Biochemist: The target is an antibiotic biosynthesis monooxygenase from Chloroflexota: MEVPIVITEVAIFTALPGKDDQLGHAILQGLDIVRQHSECITAHATRCIEQPGRYMVNIVWTSLEAHTVDFRGGPLFPQWRGYIDGLIEGSAEIFHYQPF

The starting binder is a nanobody, numbered sequentially along its chain: QVQLVESGGGLVQAGGSLRLSCAASGSIIGTYSNGWYRQAPGKQRELVAAIARGGRIAYADSVKGRFTLSRDNAKNTVYLQMNSLKPEDTAVYYCNVHGKEEYWGQGTQVTVSS

Structure prediction before any mutation:
Amino acid sequence: MEVPIVITEVAIFTALPGKDDQLGHAILQGLDIVRQHSECITAHATRCIEQPGRYMVNIVWTSLEAHTVDFRGGPLFPQWRGYIDGLIEGSAEIFHYQPF
Amino acid sequence: QVQLVESGGGLVQAGGSLRLSCAASGSIIGTYSNGWYRQAPGKQRELVAAIARGGRIAYADSVKGRFTLSRDNAKNTVYLQMNSLKPEDTAVYYCNVHGKEEYWGQGTQVTVSS
Repeated sequence: MEVPIVITEVAIFTALPGKDDQLGHAILQGLDIVRQHSECITAHATRCIEQPGRYMVNIVWTSLEAHTVDFRGGPLFPQWRGYIDGLIEGSAEIFHYQPF
Repeated sequence: QVQLVESGGGLVQAGGSLRLSCAASGSIIGTYSNGWYRQAPGKQRELVAAIARGGRIAYADSVKGRFTLSRDNAKNTVYLQMNSLKPEDTAVYYCNVHGKEEYWGQGTQVTVSS
């Protein structure tokens, strides 16, 4: 019997100039939206010490598709984007990790 | 306030089984995601198994096929059935509830002897 393996999303965000603190606050508010998702297990954010304004978001999902299909195609995604759009430089760096 | 109380730990020989329980003092088990974490001496706490708000259960790769998480909403309790235990599973096991606030139990020791 195949069992689902937890998947960790790691997303790196970099604030636009002058938006360091604003982005941090927006990320924390936005994670409350992410946590409403039925397939989200945990969601946390940390700030890079070496580069103020660089943030790492770690979200544990029940599957890769829970993030890449269900969340991104669902009604919570635009709400999440509404918090961080206009505050980030470029696009987020996003990768998914599995336990080994 | 909300309290999480783990039980069911103990000493067991390799290949044996234990069943951990996590009882919550509030009606939060069916509302938020719940997880079991473990921490061995000198190591970071790691996620072992979790049930998402939608009810889907997922595991760390190291325990898949050996551990089974289940939930009893009427008893406000989450269980972790641990089979085929290995010495590497020796750790303090913690129950967690993750929502807007995060709650942790005090932990229960599991020791697997060779």

What is the site like?

Structural biologist: It spans the target's N-terminal loop (E2 to V6), helix residues D32, R35 and Q36, a loop from H37 to C40, a strand from I41 to H44, and V60 and T62. Structures and binding changes here are all predictions, not measurements. Each step mutates the best design so far, called the reference.

Biochemist: The first step is G to S at position 54 and Y to N at position 59, both in CDR2. G54 hydrogen-bonds backbone to backbone with target S38. Y59 does likewise with target P4 and V6, and rests against V3. Would these mutations change predicted binding?

Structural biologist: Yes, it weakens, and no reliable complex emerges. The loop may need glycine's flexibility, or asparagine may cover target V3 poorly; the pair cannot be separated.

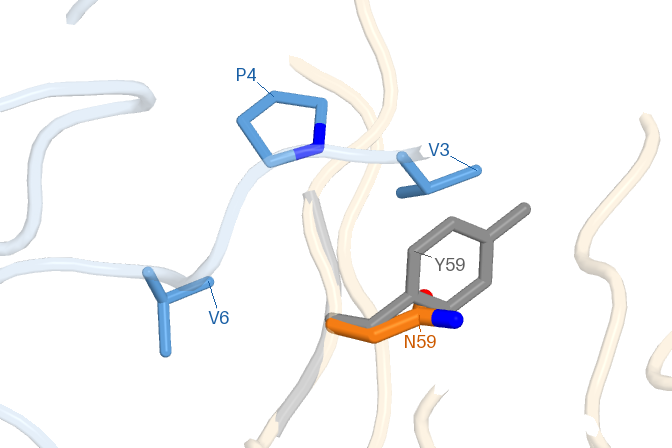
Y to N at position 59 near target V3, P4 and V6, with the old side chain gray, the new orange and target residues blue. In every panel, a dashed line is a polar contact in that particular model; a bond that most other predictions lack is treated as absent in the text.

Biochemist: Next come R to D at position 53 and Y to P at position 59. In CDR2, R53 lies against target Q36 and S38, hydrogen-bonding to their backbones. Is the binder improved?

Structural biologist: It appears not; predicted binding worsens and placement becomes uncertain. Proline has no backbone NH to donate, and aspartate brings negative charge near target E39. Either could hurt.

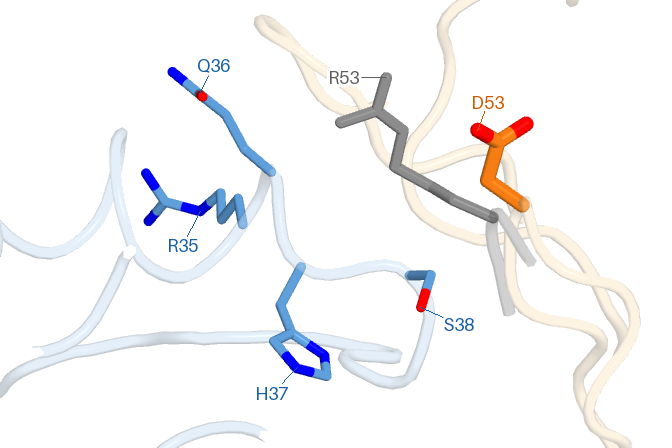
R to D at position 53, beside target R35 to S38.

Biochemist: Say what A to S at position 52 with G to L at position 54 does to the interaction. A52, in CDR2, touches target E39, while G54 pairs with target S38.

Structural biologist: They are predicted to loosen it, leaving no dependable arrangement. Both add bulk where the backbones approach closely, so crowding is plausible.

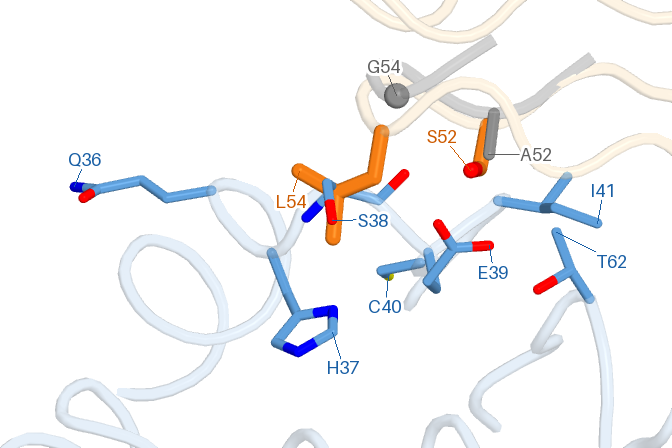
A to S at position 52 and G to L at position 54, near target S38 and E39.

Biochemist: Take Y to M at position 59 and E to N at position 102. Y59 covers target V3, and E102, in CDR3, hydrogen-bonds to target H44. Would the binder hold on any differently from the reference?

Structural biologist: Yes, more weakly by prediction, with its position unresolved. Target H44 may prefer an acidic partner, though the methionine could equally be responsible.

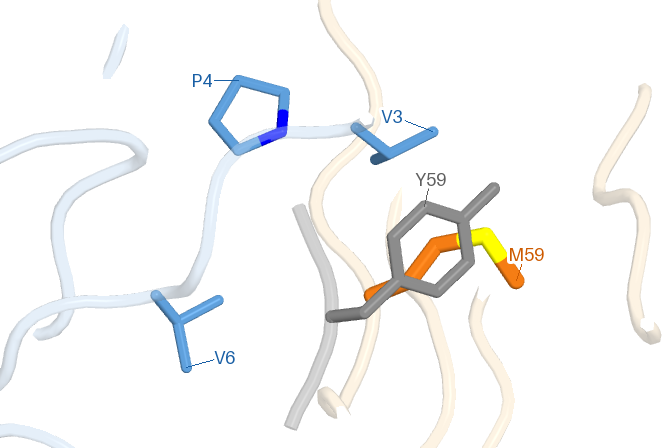
Y to M at position 59, near target V3, P4 and V6.

Biochemist: Is it improved by R to T at position 53 alone, replacing the arginine against target Q36 and S38?

Structural biologist: Apparently not; computed binding worsens and the docking is unreliable. This isolates R53. Its long side chain probably reaches the end of the target helix as a short one cannot, which also fits the aspartate variant.

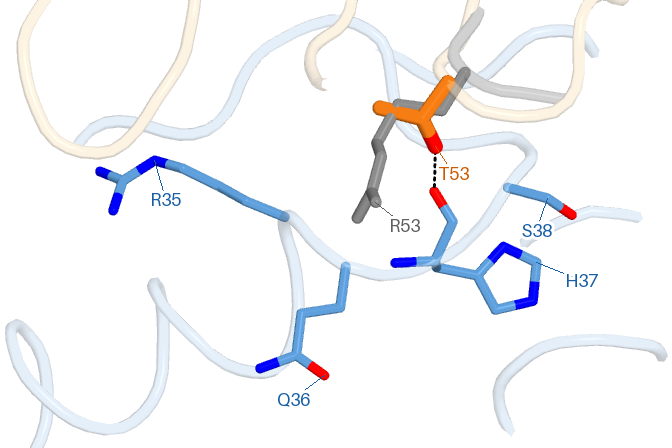
R to T at position 53, beside target R35 to S38.

Biochemist: What do Y to Q at position 59 and E to D at position 102 do? The old residues meet the target's N-terminal loop and H44, respectively.

Structural biologist: They tighten the predicted interaction, and this becomes the reference. Q59 keeps the backbone pairing, hydrogen-bonds to the backbone of target V3, and touches V3 and I5. D102 still bonds to target H44. Binder I57, D61 and G99 gain contact with target V3, I5 and R35, respectively, while binder R53 lets go of Q36. Glutamine's length and polar tip may suit that loop, but the credit is shared.

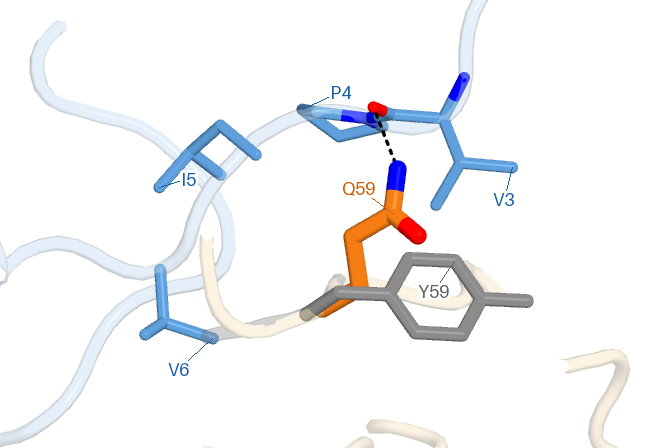
Y to Q at position 59, beside target V3 to V6.

Biochemist: Now Q to P at position 59, along that loop, and G to A at position 99, in CDR3, whose backbone bonds to target R35. Would binding differ?

Structural biologist: Yes, it is expected to be weaker. P59 retains target V3 packing and the V6 bond but loses the bonds to V3 and P4, and neighboring contacts slip. A99 only grazes target R35. Lost hydrogen bonds at either position could explain it.

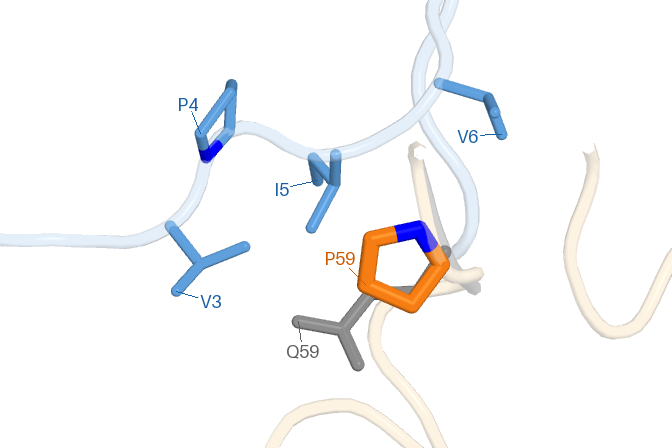
Q to P at position 59, beside target V3 to V6.

Biochemist: Is the binder improved by H to Y at position 98 and G to E at position 99? Both hydrogen-bond to target R35. H98, in CDR3, also bonds to the backbone of target A43 and lies along T42 to H44.

Structural biologist: It seems not; predicted binding worsens, without a credible complex. Tyrosine may not reproduce histidine's hydrogen bonds in that space, though glutamate may contribute.

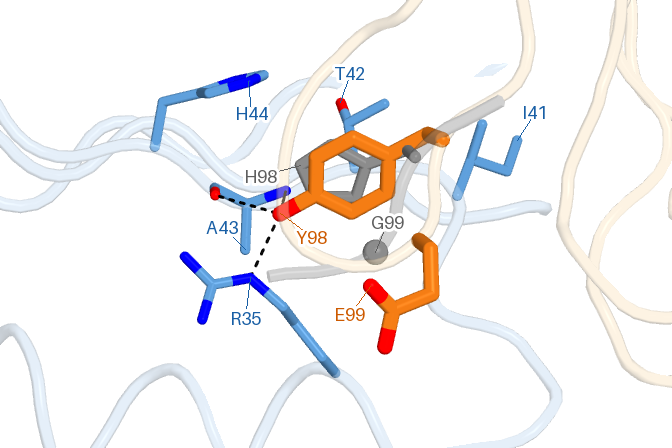
H to Y at position 98 and G to E at position 99, near target R35 and I41 to H44.

Biochemist: Say what I to P at position 57 does. That CDR2 isoleucine leans on target V3.

Structural biologist: It tightens the modelled interaction and is carried forward. P57 still touches target V3. Binder R53 gains a backbone bond with target C40, while binder A58 leaves P4 and V6. The contacts offer no clear explanation; proline may steady CDR2 in a suitable shape.

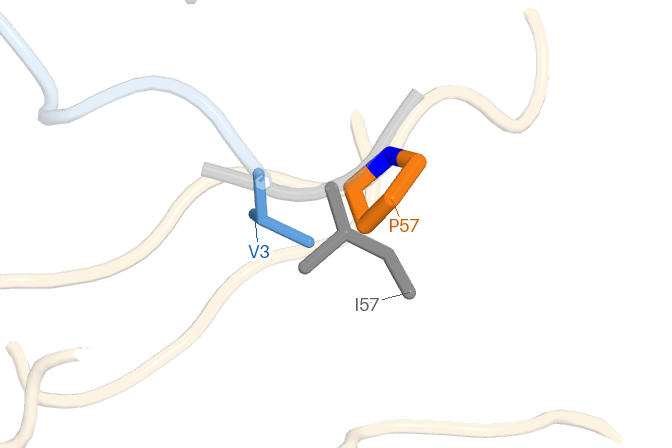
I to P at position 57, beside target V3.

Biochemist: Next are R to I at position 56 and G to N at position 99. R56, in CDR2, forms a salt bridge with target E39, and G99 bonds to target R35. Would the binder behave differently?

Structural biologist: Yes, it is predicted to bind more strongly, making a new reference. I56 nestles against target S38, E39 and T62, and N99 keeps the backbone bond. Binder R53 regains Q36 but drops C40, and binder H98 no longer packs against R35. Broader packing may outweigh the salt bridge, although neither mutation is tested alone.

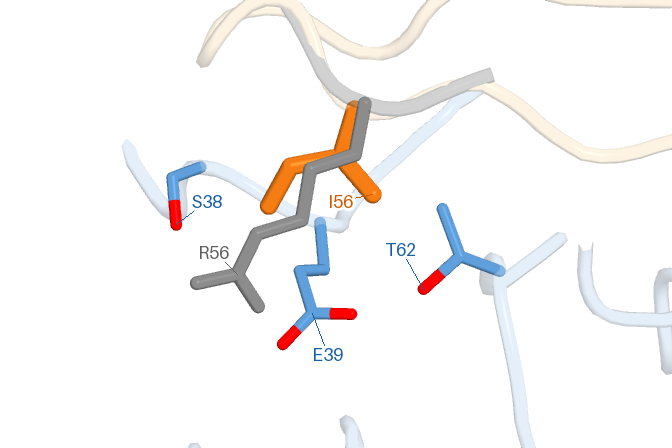
R to I at position 56, near target S38, E39 and T62.

Biochemist: Do A to R at position 58 and D to W at position 102 improve it? A58, in CDR2, now touches target T62, and D102 bonds to target H44.

Structural biologist: It appears not; predicted binding is far worse, and the nanobody docks differently. R58 bonds to the backbones of target H37 and C40, while W102 lies against target H37, P75 and L76. These larger side chains may not fit the earlier arrangement.

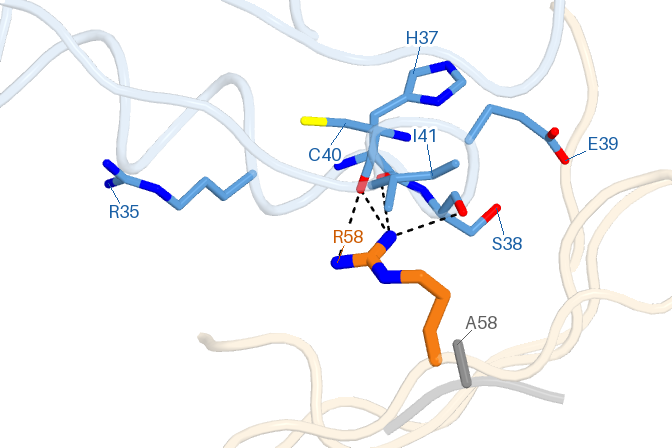
A to R at position 58, near target H37 to C40.

Biochemist: What about S to T at position 33 with A to N at position 58? S33, in CDR1, touches target I41 and bonds to its backbone; A58 meets target T62.

Structural biologist: They greatly loosen the predicted interaction, and no placement is convincing. Either enlargement could crowd the interface. For position 58, that would agree with the arginine variant.

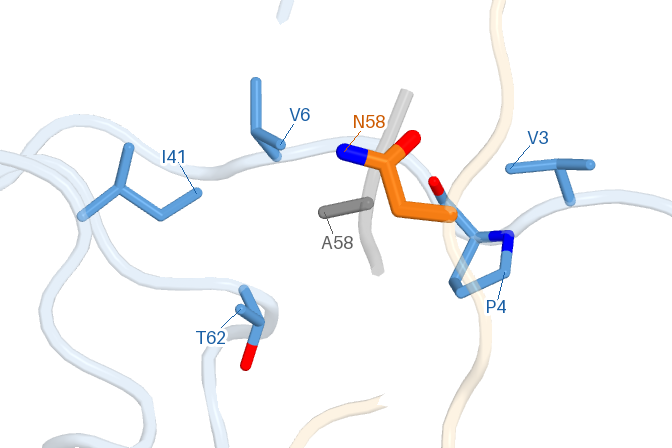
A to N at position 58, near target V6, I41 and T62.

Biochemist: Would A to S at position 50 alone make any difference? This CDR2 alanine sits against target I41.

Structural biologist: Yes, computed binding is far weaker, with no trustworthy complex. Serine is barely larger, so the likely cost is burying a hydroxyl against a hydrophobic side chain.

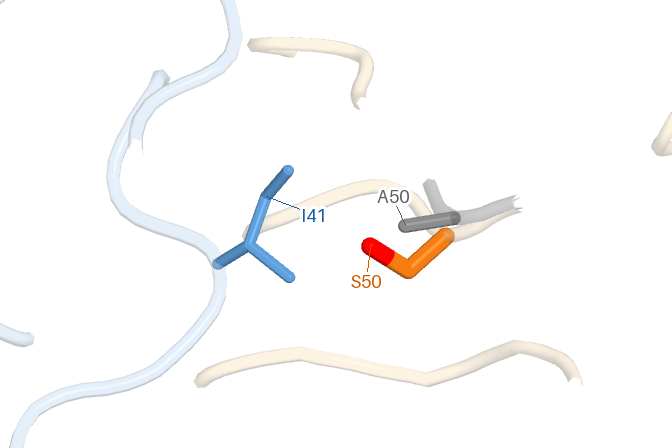
A to S at position 50, beside target I41.

Biochemist: Is the binder improved by A to W at position 50 and A to H at position 52, which face target I41 and E39?

Structural biologist: Apparently not; predicted binding falls sharply and the orientation is undetermined. Rings probably need more room than these methyl groups occupy.

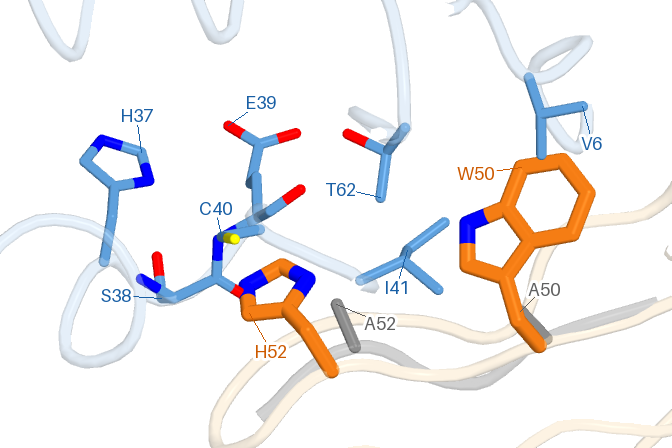
A to W at position 50 and A to H at position 52, near target E39 and I41.

Biochemist: Say what P to F at position 57 does, where the proline touches target V3.

Structural biologist: It loosens the modelled interaction greatly, and the binder finds no settled position. Isoleucine is tolerated here and proline does better, so phenylalanine may be too bulky, besides removing proline's constraint.

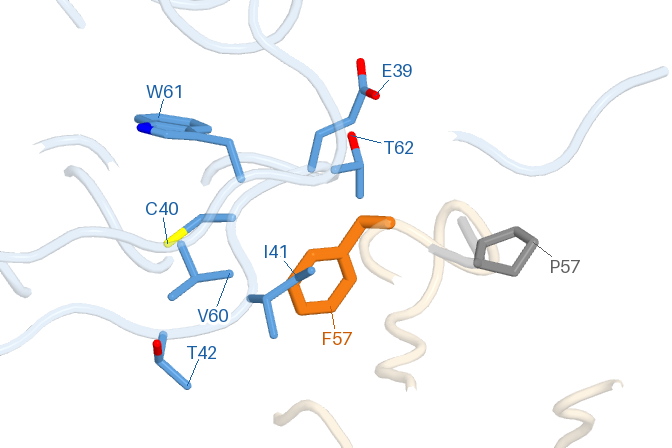
P to F at position 57, with target E39 to T42 and V60 to T62.

Biochemist: Would A to L at both positions 50 and 52, again facing target I41 and E39, change binding?

Structural biologist: Yes, it is predicted to be far weaker, again without a reliable structure. Leucine is nonpolar like alanine, so size is the likely problem at one position or both.

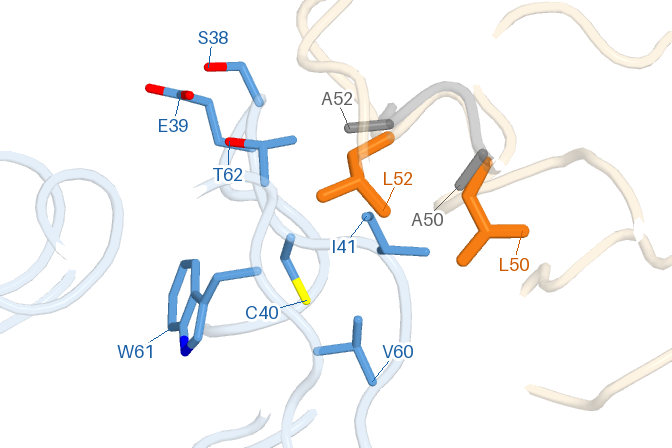
A to L at positions 50 and 52, near target E39 and I41.

Biochemist: Which design comes out best?

Structural biologist: The one carrying I56, P57, Q59, N99 and D102: QVQLVESGGGLVQAGGSLRLSCAASGSIIGTYSNGWYRQAPGKQRELVAAIARGGIPAQADSVKGRFTLSRDNAKNTVYLQMNSLKPEDTAVYYCNVHNKEDYWGQGTQVTVSS

Its predicted binding is far better than the starting design's, with moderate confidence in the interface.

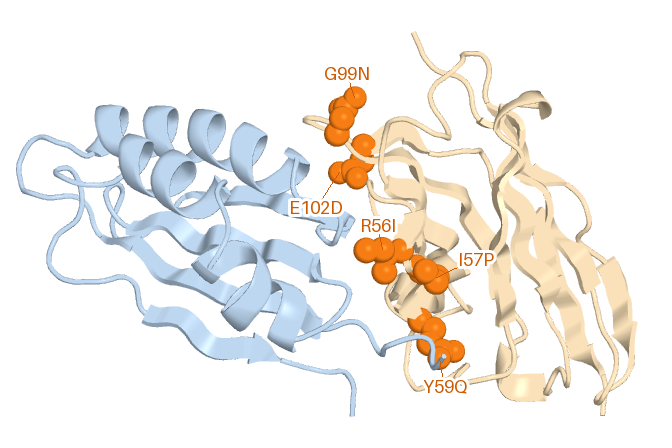
The whole final complex, with the target pale blue, the binder pale orange and side chains that differ from the start as orange spheres.

Biochemist: So what does this target want?

Structural biologist: The predictions favor a close-fitting CDR2 with plenty of backbone hydrogen bonding. Binder A50, small and nonpolar, joins S33 against target I41, and the designs that fare well keep A52, G54 and A58 small. Position 53 favors arginine reaching target R35 and Q36, and position 57 favors proline beside target V3. Binder Q59 along target V3 to V6 and I56 against target S38, E39 and T62 look suitable, though each arrives with a second mutation.

In CDR3, the favored design has H98 bonding to target R35 and A43, N99 to R35, an acidic residue at 102 to H44, and K100 in a salt bridge with D32. The predictions argue against serine at 50, short side chains at 53 and phenylalanine at 57. From paired mutations, they more tentatively warn against proline at 59 and added bulk at 50, 52, 54 or 58.